Nanobody mutations at the surface of a Rieske domain

The target is a Rieske domain-containing protein from Pseudomonadota. Its site combines strands, loops and short helical segments, with a tryptophan lying among acidic and small nonpolar residues.

Target: MSDWTPIGNRDQVAPEWPLAATVGTLAIGVYEVDGALHAIEDICPHAQARLSEGFIEGCEVECPLHNAVFDVTSGKHLRGEPCRDVKTFAVRVVDGRVEVQAPG

Starting nanobody: QVQLQESGGGLVQAGGSLRLSCAASGYTFGINKMGWYRQAPGKEREFVAAISSYGVTYYADSVKGRFTISRDNAKNTVYLQMNSLKPEDTAVYYCAAQALLETYVTYWGQGTQVTVSS

Computed backbone of the complex, before any changes:
Amino acid sequence: MSDWTPIGNRDQVAPEWPLAATVGTLAIGVYEVDGALHAIEDICPHAQARLSEGFIEGCEVECPLHNAVFDVTSGKHLRGEPCRDVKTFAVRVVDGRVEVQAPG
Amino acid sequence: QVQLQESGGGLVQAGGSLRLSCAASGYTFGINKMGWYRQAPGKEREFVAAISSYGVTYYADSVKGRFTISRDNAKNTVYLQMNSLKPEDTAVYYCAAQALLETYVTYWGQGTQVTVSS
Repeated sequence: MSDWTPIGNRDQVAPEWPLAATVGTLAIGVYEVDGALHAIEDICPHAQARLSEGFIEGCEVECPLHNAVFDVTSGKHLRGEPCRDVKTFAVRVVDGRVEVQAPG
Repeated sequence: QVQLQESGGGLVQAGGSLRLSCAASGYTFGINKMGWYRQAPGKEREFVAAISSYGVTYYADSVKGRFTISRDNAKNTVYLQMNSLKPEDTAVYYCAAQALLETYVTYWGQGTQVTVSS
């Protein structure tokens, strides 16, 4: 069973302001959509840009460099610059702290 | 600790302009996204504008064409030029920044009051 890693506090995540952290070698962004948290890879597969710095509208984030758009709830590439989907990660809140479970 | 110092708020008549500034200090390595939120009395805090470390800007629909966000990366200072102000823009404006200490964490300023009289 992979361990849960605390990466920040719940009050540090807002709809247009995801939380960004590194867990081991993985960059992970945590997004709030309709009050729920979702965790996806933070490095855009097309280019070395952080998705968490991109434009966020609803459940969608646009890469700041190449206009690839992803669904943060599923990791799926929706439109724009062709690239692979991004991975998703389990995320939870324990005692006000955001924890993620990266694959072991 | 990371600190955000806001300035430039005040009282202005409708149609007027104000320029807000926010300087970040106390970070270890750098600042990613910077931006502005606002909160009017009795309302929830709402997004106004943001600018990435890459220089890409984002605006709420209610301010597009009237507000311009910019930043000076050498000073880690973000600016909000607010033109054609309306009474609906009356709010406390909060600076926000993703700053690196151990992880990238969002920090908030204390806020600066903007009051637009009709």

Each chain is numbered sequentially, without an antibody scheme. Every structure and every effect on binding described here is computed, not measured. The starting nanobody is the first baseline.

1. With aspartate in place of Lys33, threonine in place of Tyr58 and tryptophan in place of Gln98, predicted binding is much weaker. The original residues all hydrogen-bond to target backbone, and the variant has no reliable pose. Aspartate may be unwelcome near target Glu16 and Glu53, but the mutations cannot be separated.

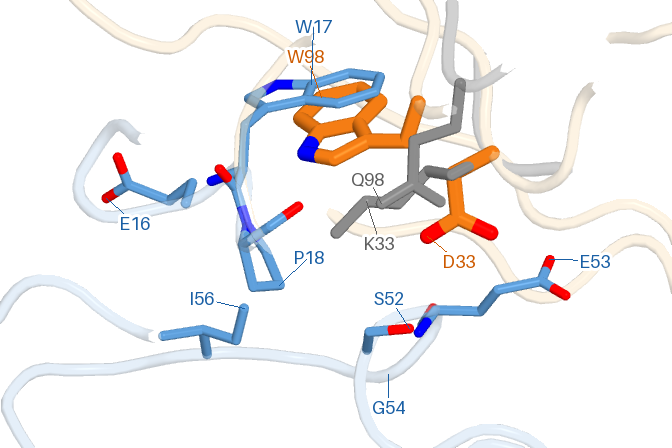
Asp33 and Trp98 are overlaid on the earlier pose near target Glu16, Trp17 and Glu53, with old side chains gray, new ones orange and target residues blue. Only one of the repeated predictions is pictured each time, with dashes for its possible hydrogen bonds; a bond that most other predictions lack is treated as absent in the text.

2. Isoleucine in place of Val56 and arginine in place of Gln98 decrease predicted affinity. Val56 only grazes target Pro64, whereas Gln98 lies against target Trp17 and bonds to the Pro18 backbone. The new residues cannot be placed with confidence.

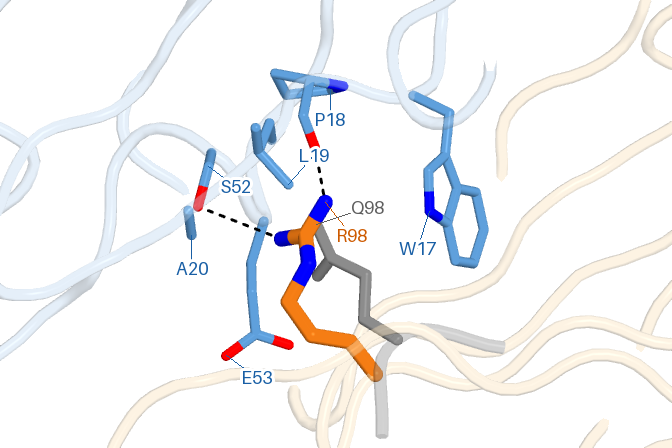
Arginine replaces Gln98 near target Trp17, Pro18 and Ala20.

3. Arginine in place of Gln98, alone, also weakens the modelled interaction. The pose is again uncertain, suggesting that this baseline cannot readily fit the longer, charged side chain beside target Trp17.

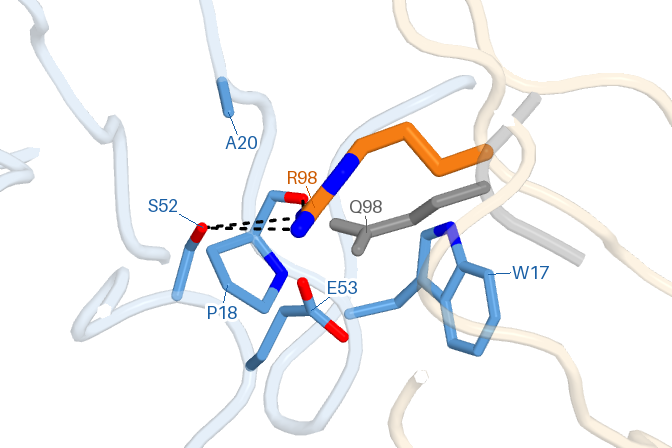
The lone Gln98-to-arginine mutation is shown with target Trp17 and Pro18.

4. A variant with asparagine in place of both Gly35 and Tyr54, and methionine in place of Tyr58, is expected to be a far weaker binder. No dependable pose emerges. Losing two rings may matter, since Tyr54 covers target Ala49, Glu53, Pro64 and Leu65, and Tyr58 covers target Gly54 and Phe55.

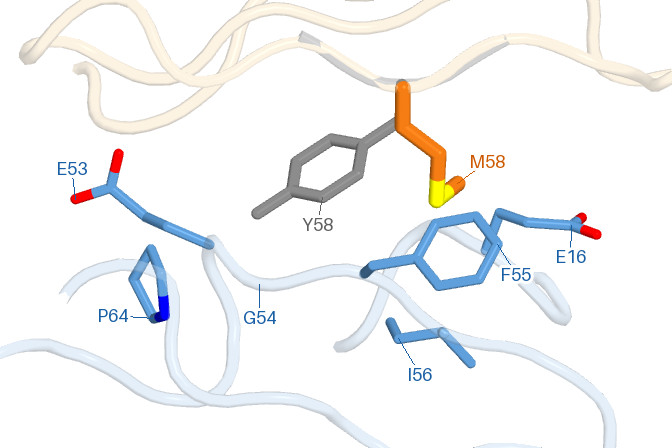
Methionine replaces Tyr58 near target Gly54 and Phe55, overlaid on the earlier pose.

5. Proline in place of Lys33 and asparagine in place of Tyr58 increase predicted affinity, giving a new baseline. Both lose their predecessors' hydrogen bonds: Pro33 simply rests on target Glu53, and Asn58 moves to target Glu16. The pose shifts, bringing framework Phe47 against target Ala14 and Trp17 and letting binder Ser52 bond to the Glu53 backbone. The smaller pair may allow a better overall seating.

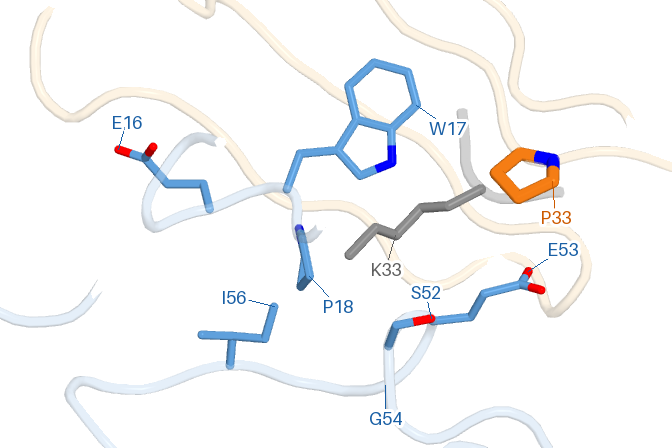
Proline replaces Lys33 near target Glu16, Trp17 and Glu53.

6. With tyrosine in place of both Pro33 and Gly35, and leucine in place of Tyr104, the modelled interaction gets much weaker and the pose is unresolved. Two new rings could crowd the region by target Trp17 and Glu53, and leucine cannot reproduce Tyr104's hydrogen bond to target Arg50.

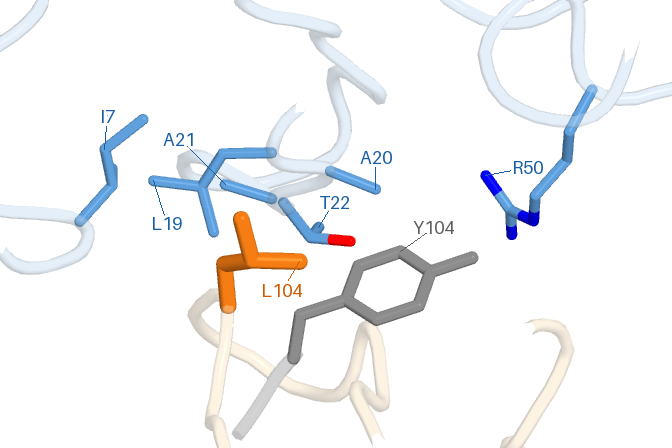
Leucine replaces Tyr104 near target Ala20, Ala21 and Arg50, overlaid on the earlier pose.

7. Glutamate in place of Tyr104 leaves predicted binding about the same, and the baseline stays. The tyrosine's contacts with target Ala20, Ala21 and Arg50 give way to a salt bridge with target Arg97, apparently an even trade.

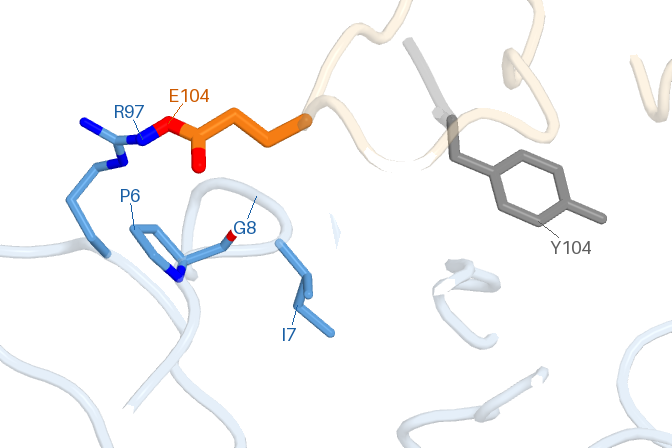
Glutamate replaces Tyr104 near target Ile7 and Arg97, with the old binder overlaid on the new pose.

8. Phenylalanine in place of Met34, tyrosine in place of Gly35, glutamine in place of Leu100 and lysine in place of Thr106 sharply decrease predicted affinity. Of the originals, only Thr106 makes firm contact, bonding to target Gln12. With no trustworthy pose, losing that bond and crowding target Trp17 are both possible causes.

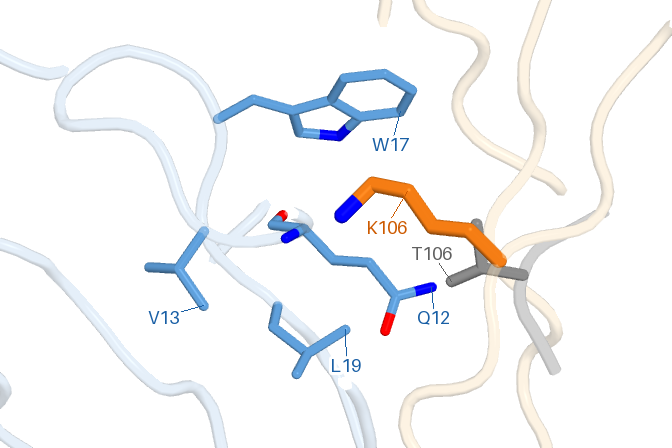
Lysine replaces Thr106 near target Gln12 and Trp17, overlaid on the earlier pose.

9. The next variant has isoleucine in place of Val56, asparagine in place of Thr103, glycine in place of Tyr104 and glutamine in place of Thr106. Predicted binding is stronger, and all four carry forward. Binder Ile56 adds target Pro64 to valine's contacts with Gly54 and Phe55. Asn103, at a previously unengaged position, meets target Ile7 and Ala21 and bonds to the Thr22 backbone.

Gly104 gives up the tyrosine's contacts, but its backbone bonds to the target's Ile7 backbone and to Gln12; lacking a side chain probably lets CDR3 approach closely. Gln106 lies against Gln12 without threonine's hydrogen bond. Meanwhile, binder Gln98 leaves target Trp17 and gains a bond to the Ala20 backbone.

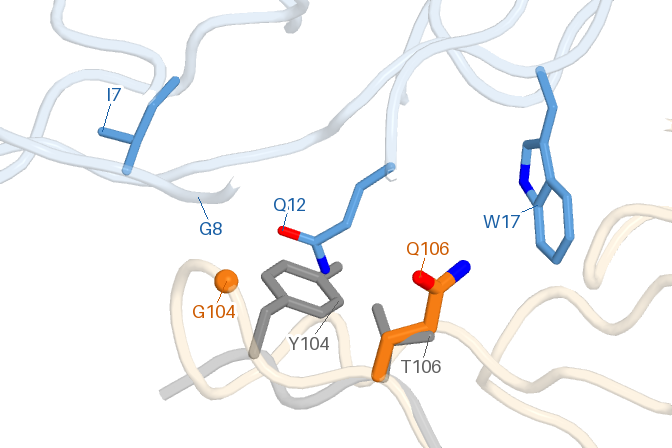
Gly104 and Gln106 are shown near target Ile7 and Gln12, with the old binder overlaid on the new pose.

10. With phenylalanine in place of Met34, tryptophan in place of Ala50, alanine in place of Asn58 and leucine in place of Asn103, the modelled interaction gets weaker. Phe34 remains peripheral, and Trp50 adds contacts with target Glu16 and Glu53. However, Ala58 and Leu103 lose the asparagines' bonds to the target backbone at Gly54, Ile56 and Thr22, which may outweigh that gain.

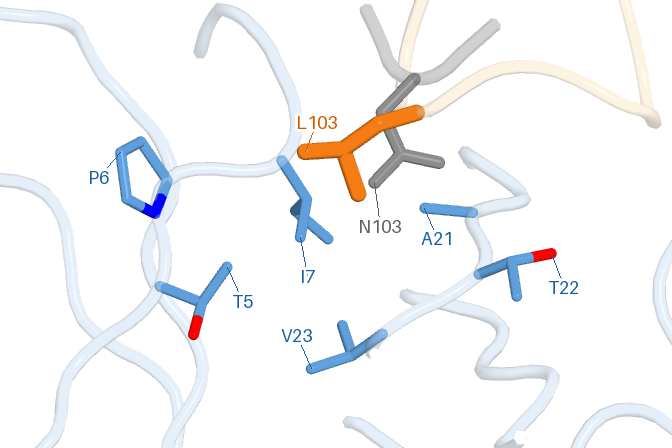
Leucine replaces Asn103 near target Ile7, Ala21 and Thr22.

11. Lysine in place of Gly35, aspartate in place of Ala50 and valine in place of Ser53 make predicted binding far weaker. No pose is convincing. The variant puts charges at two small positions facing target Trp17 and removes a hydroxyl suited to bonding with target Glu53; either could be costly.

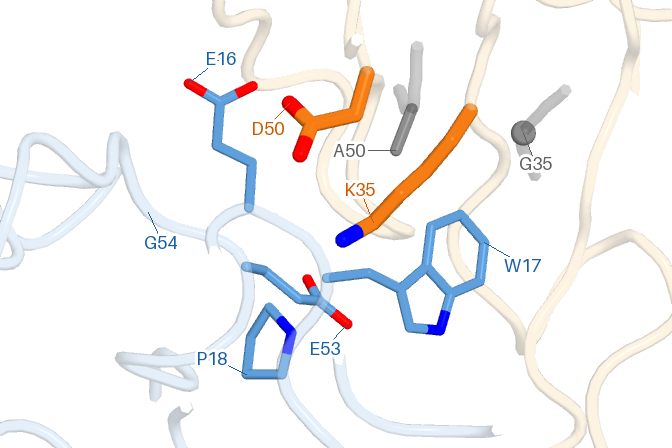
Lys35 and Asp50 are shown near target Glu16, Trp17 and Glu53.

12. Arginine in place of Gln98, on the present baseline, increases predicted affinity and is kept. It retains the bond to the target's Pro18 backbone, swaps the Ala20 bond for one to the Gln12 backbone, and restores packing on Trp17. Binder Gln106 also gains a bond to Gln12. The same mutation lowers predicted affinity in variant 3, so the intervening changes presumably position arginine to use its reach.

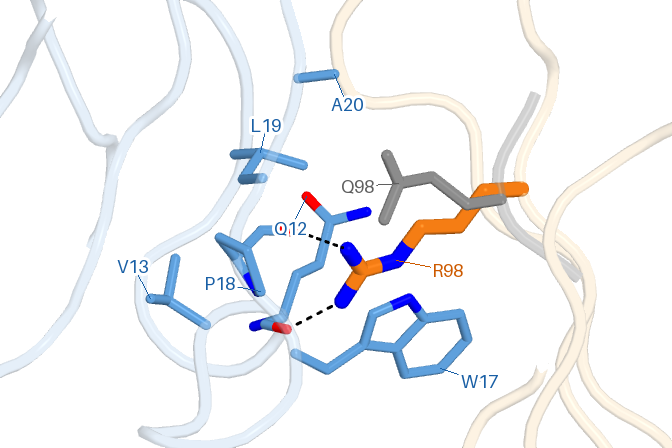
Arginine replaces Gln98 among target Gln12, Trp17 and Pro18.

13. Asparagine in place of Ile56, glutamine in place of Arg98 and threonine in place of Gln106 give what is expected to be a much weaker binder. Asn56 keeps target Phe55 but loses Gly54 and Pro64, while positions 98 and 106 both lose their bonds to target Gln12. Binder Ser52 and Asn58 also lose bonds along the target's Glu53–Ile56 backbone, so both CDR2 and CDR3 seem to loosen.

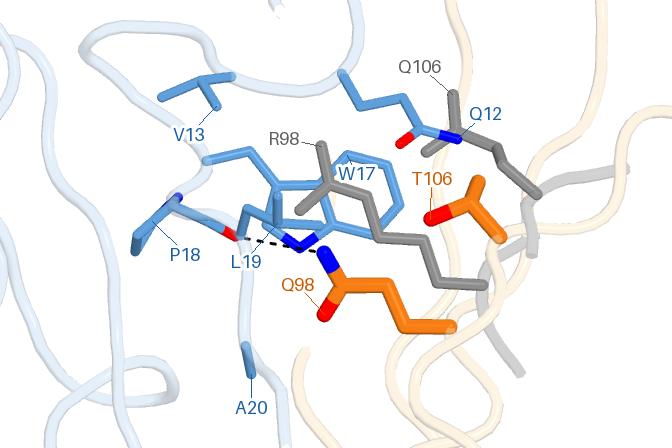
Gln98 and Thr106 are shown near target Gln12, Trp17 and Leu19.

14. With glycine in place of Ser52 and tryptophan in place of Arg98, predicted affinity falls steeply. The pose is uncertain, but glycine lacks a hydroxyl for the target's Glu53 backbone, and tryptophan is unlikely to bridge the Gln12 and Pro18 backbones as arginine does.

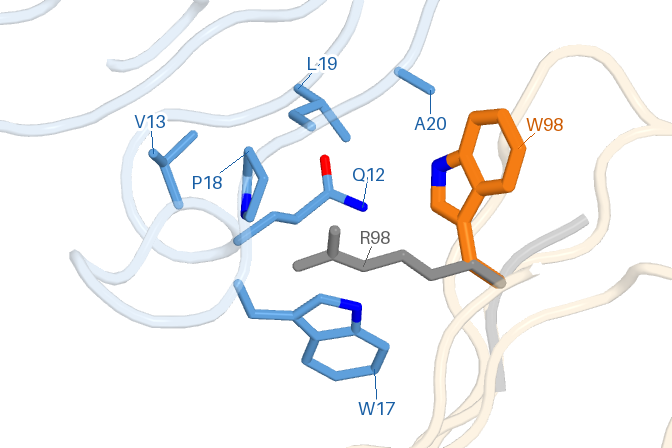
Tryptophan replaces Arg98 near target Gln12, Trp17 and Pro18, overlaid on the earlier pose.

15. Serine in place of Gly30, threonine in place of Ile31 and valine in place of Ala99 strengthen the modelled interaction, and this becomes the baseline. None of these positions touches the target consistently before or after, and binder Tyr54 loses contact with target Ala49. The contacts do not explain the gain.

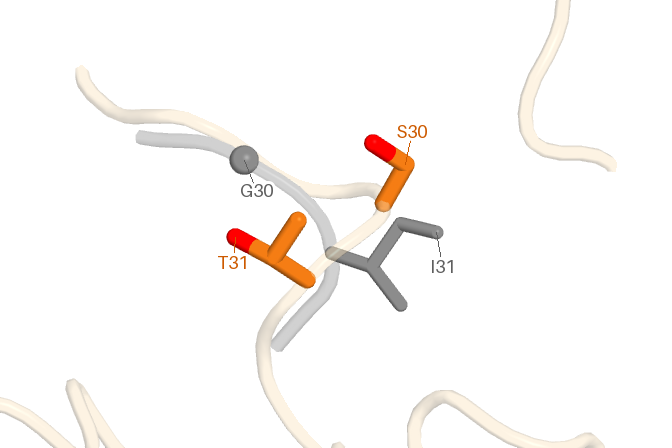
Ser30 and Thr31 are shown with the old binder overlaid on the new pose and no target residue close enough to draw.

16. Tyrosine in place of Pro33, threonine in place of Ser53, histidine in place of Arg98 and alanine in place of Gly104 leave predicted binding much weaker, with no reliable pose. Added bulk could disturb the fit at target Trp17, Glu53 or Ile7, and histidine lacks arginine's reach.

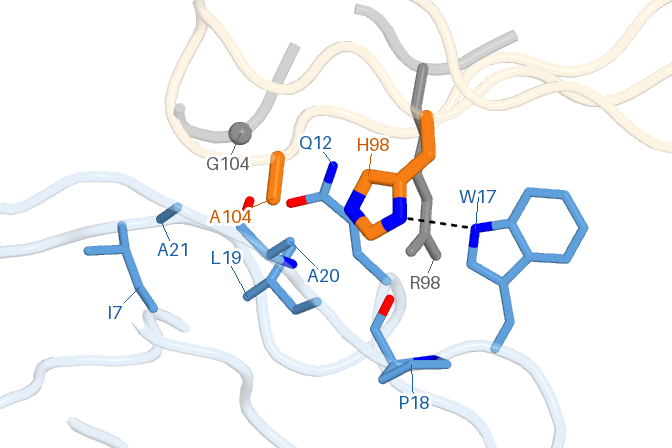
His98 and Ala104 are shown near target Ile7, Gln12 and Trp17.

The best design is variant 15, which has a confidently modelled interface and is expected to bind far more strongly than the start.

Final nanobody: QVQLQESGGGLVQAGGSLRLSCAASGYTFSTNPMGWYRQAPGKEREFVAAISSYGITNYADSVKGRFTISRDNAKNTVYLQMNSLKPEDTAVYYCAARVLLENGVQYWGQGTQVTVSS

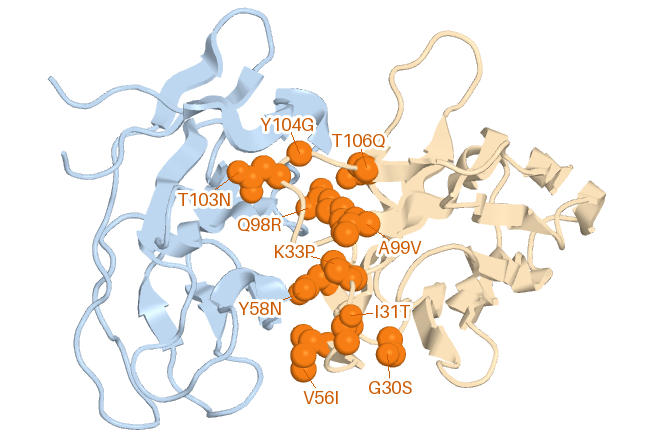
The final complex shows the target in pale blue and the binder in pale orange, with side chains that differ from the start as orange spheres.

The predictions favor enclosing target Trp17 with small binder residues (Pro33, Ala50, Ala96), framework aromatics (Tyr37, Phe47) and Arg98. In CDR2, they favor serines at 52 and 53 bonding to target Glu53, a ring at 54 over Pro64 and Leu65, a nonpolar residue at 56 against Gly54 and Phe55, and asparagine at 58 bonding to target backbone. In CDR3, Asn103 and Gly104 engage the target backbone at Thr22 and Ile7, while Gln106 holds Gln12. Arginine at 98 is favored only in the remodelled interface.

The predictions argue against enlarging binder Gly35, placing tyrosine at 33 or aromatics at 98, and removing the asparagines' hydrogen bonds, although each of these changes is tested only alongside others.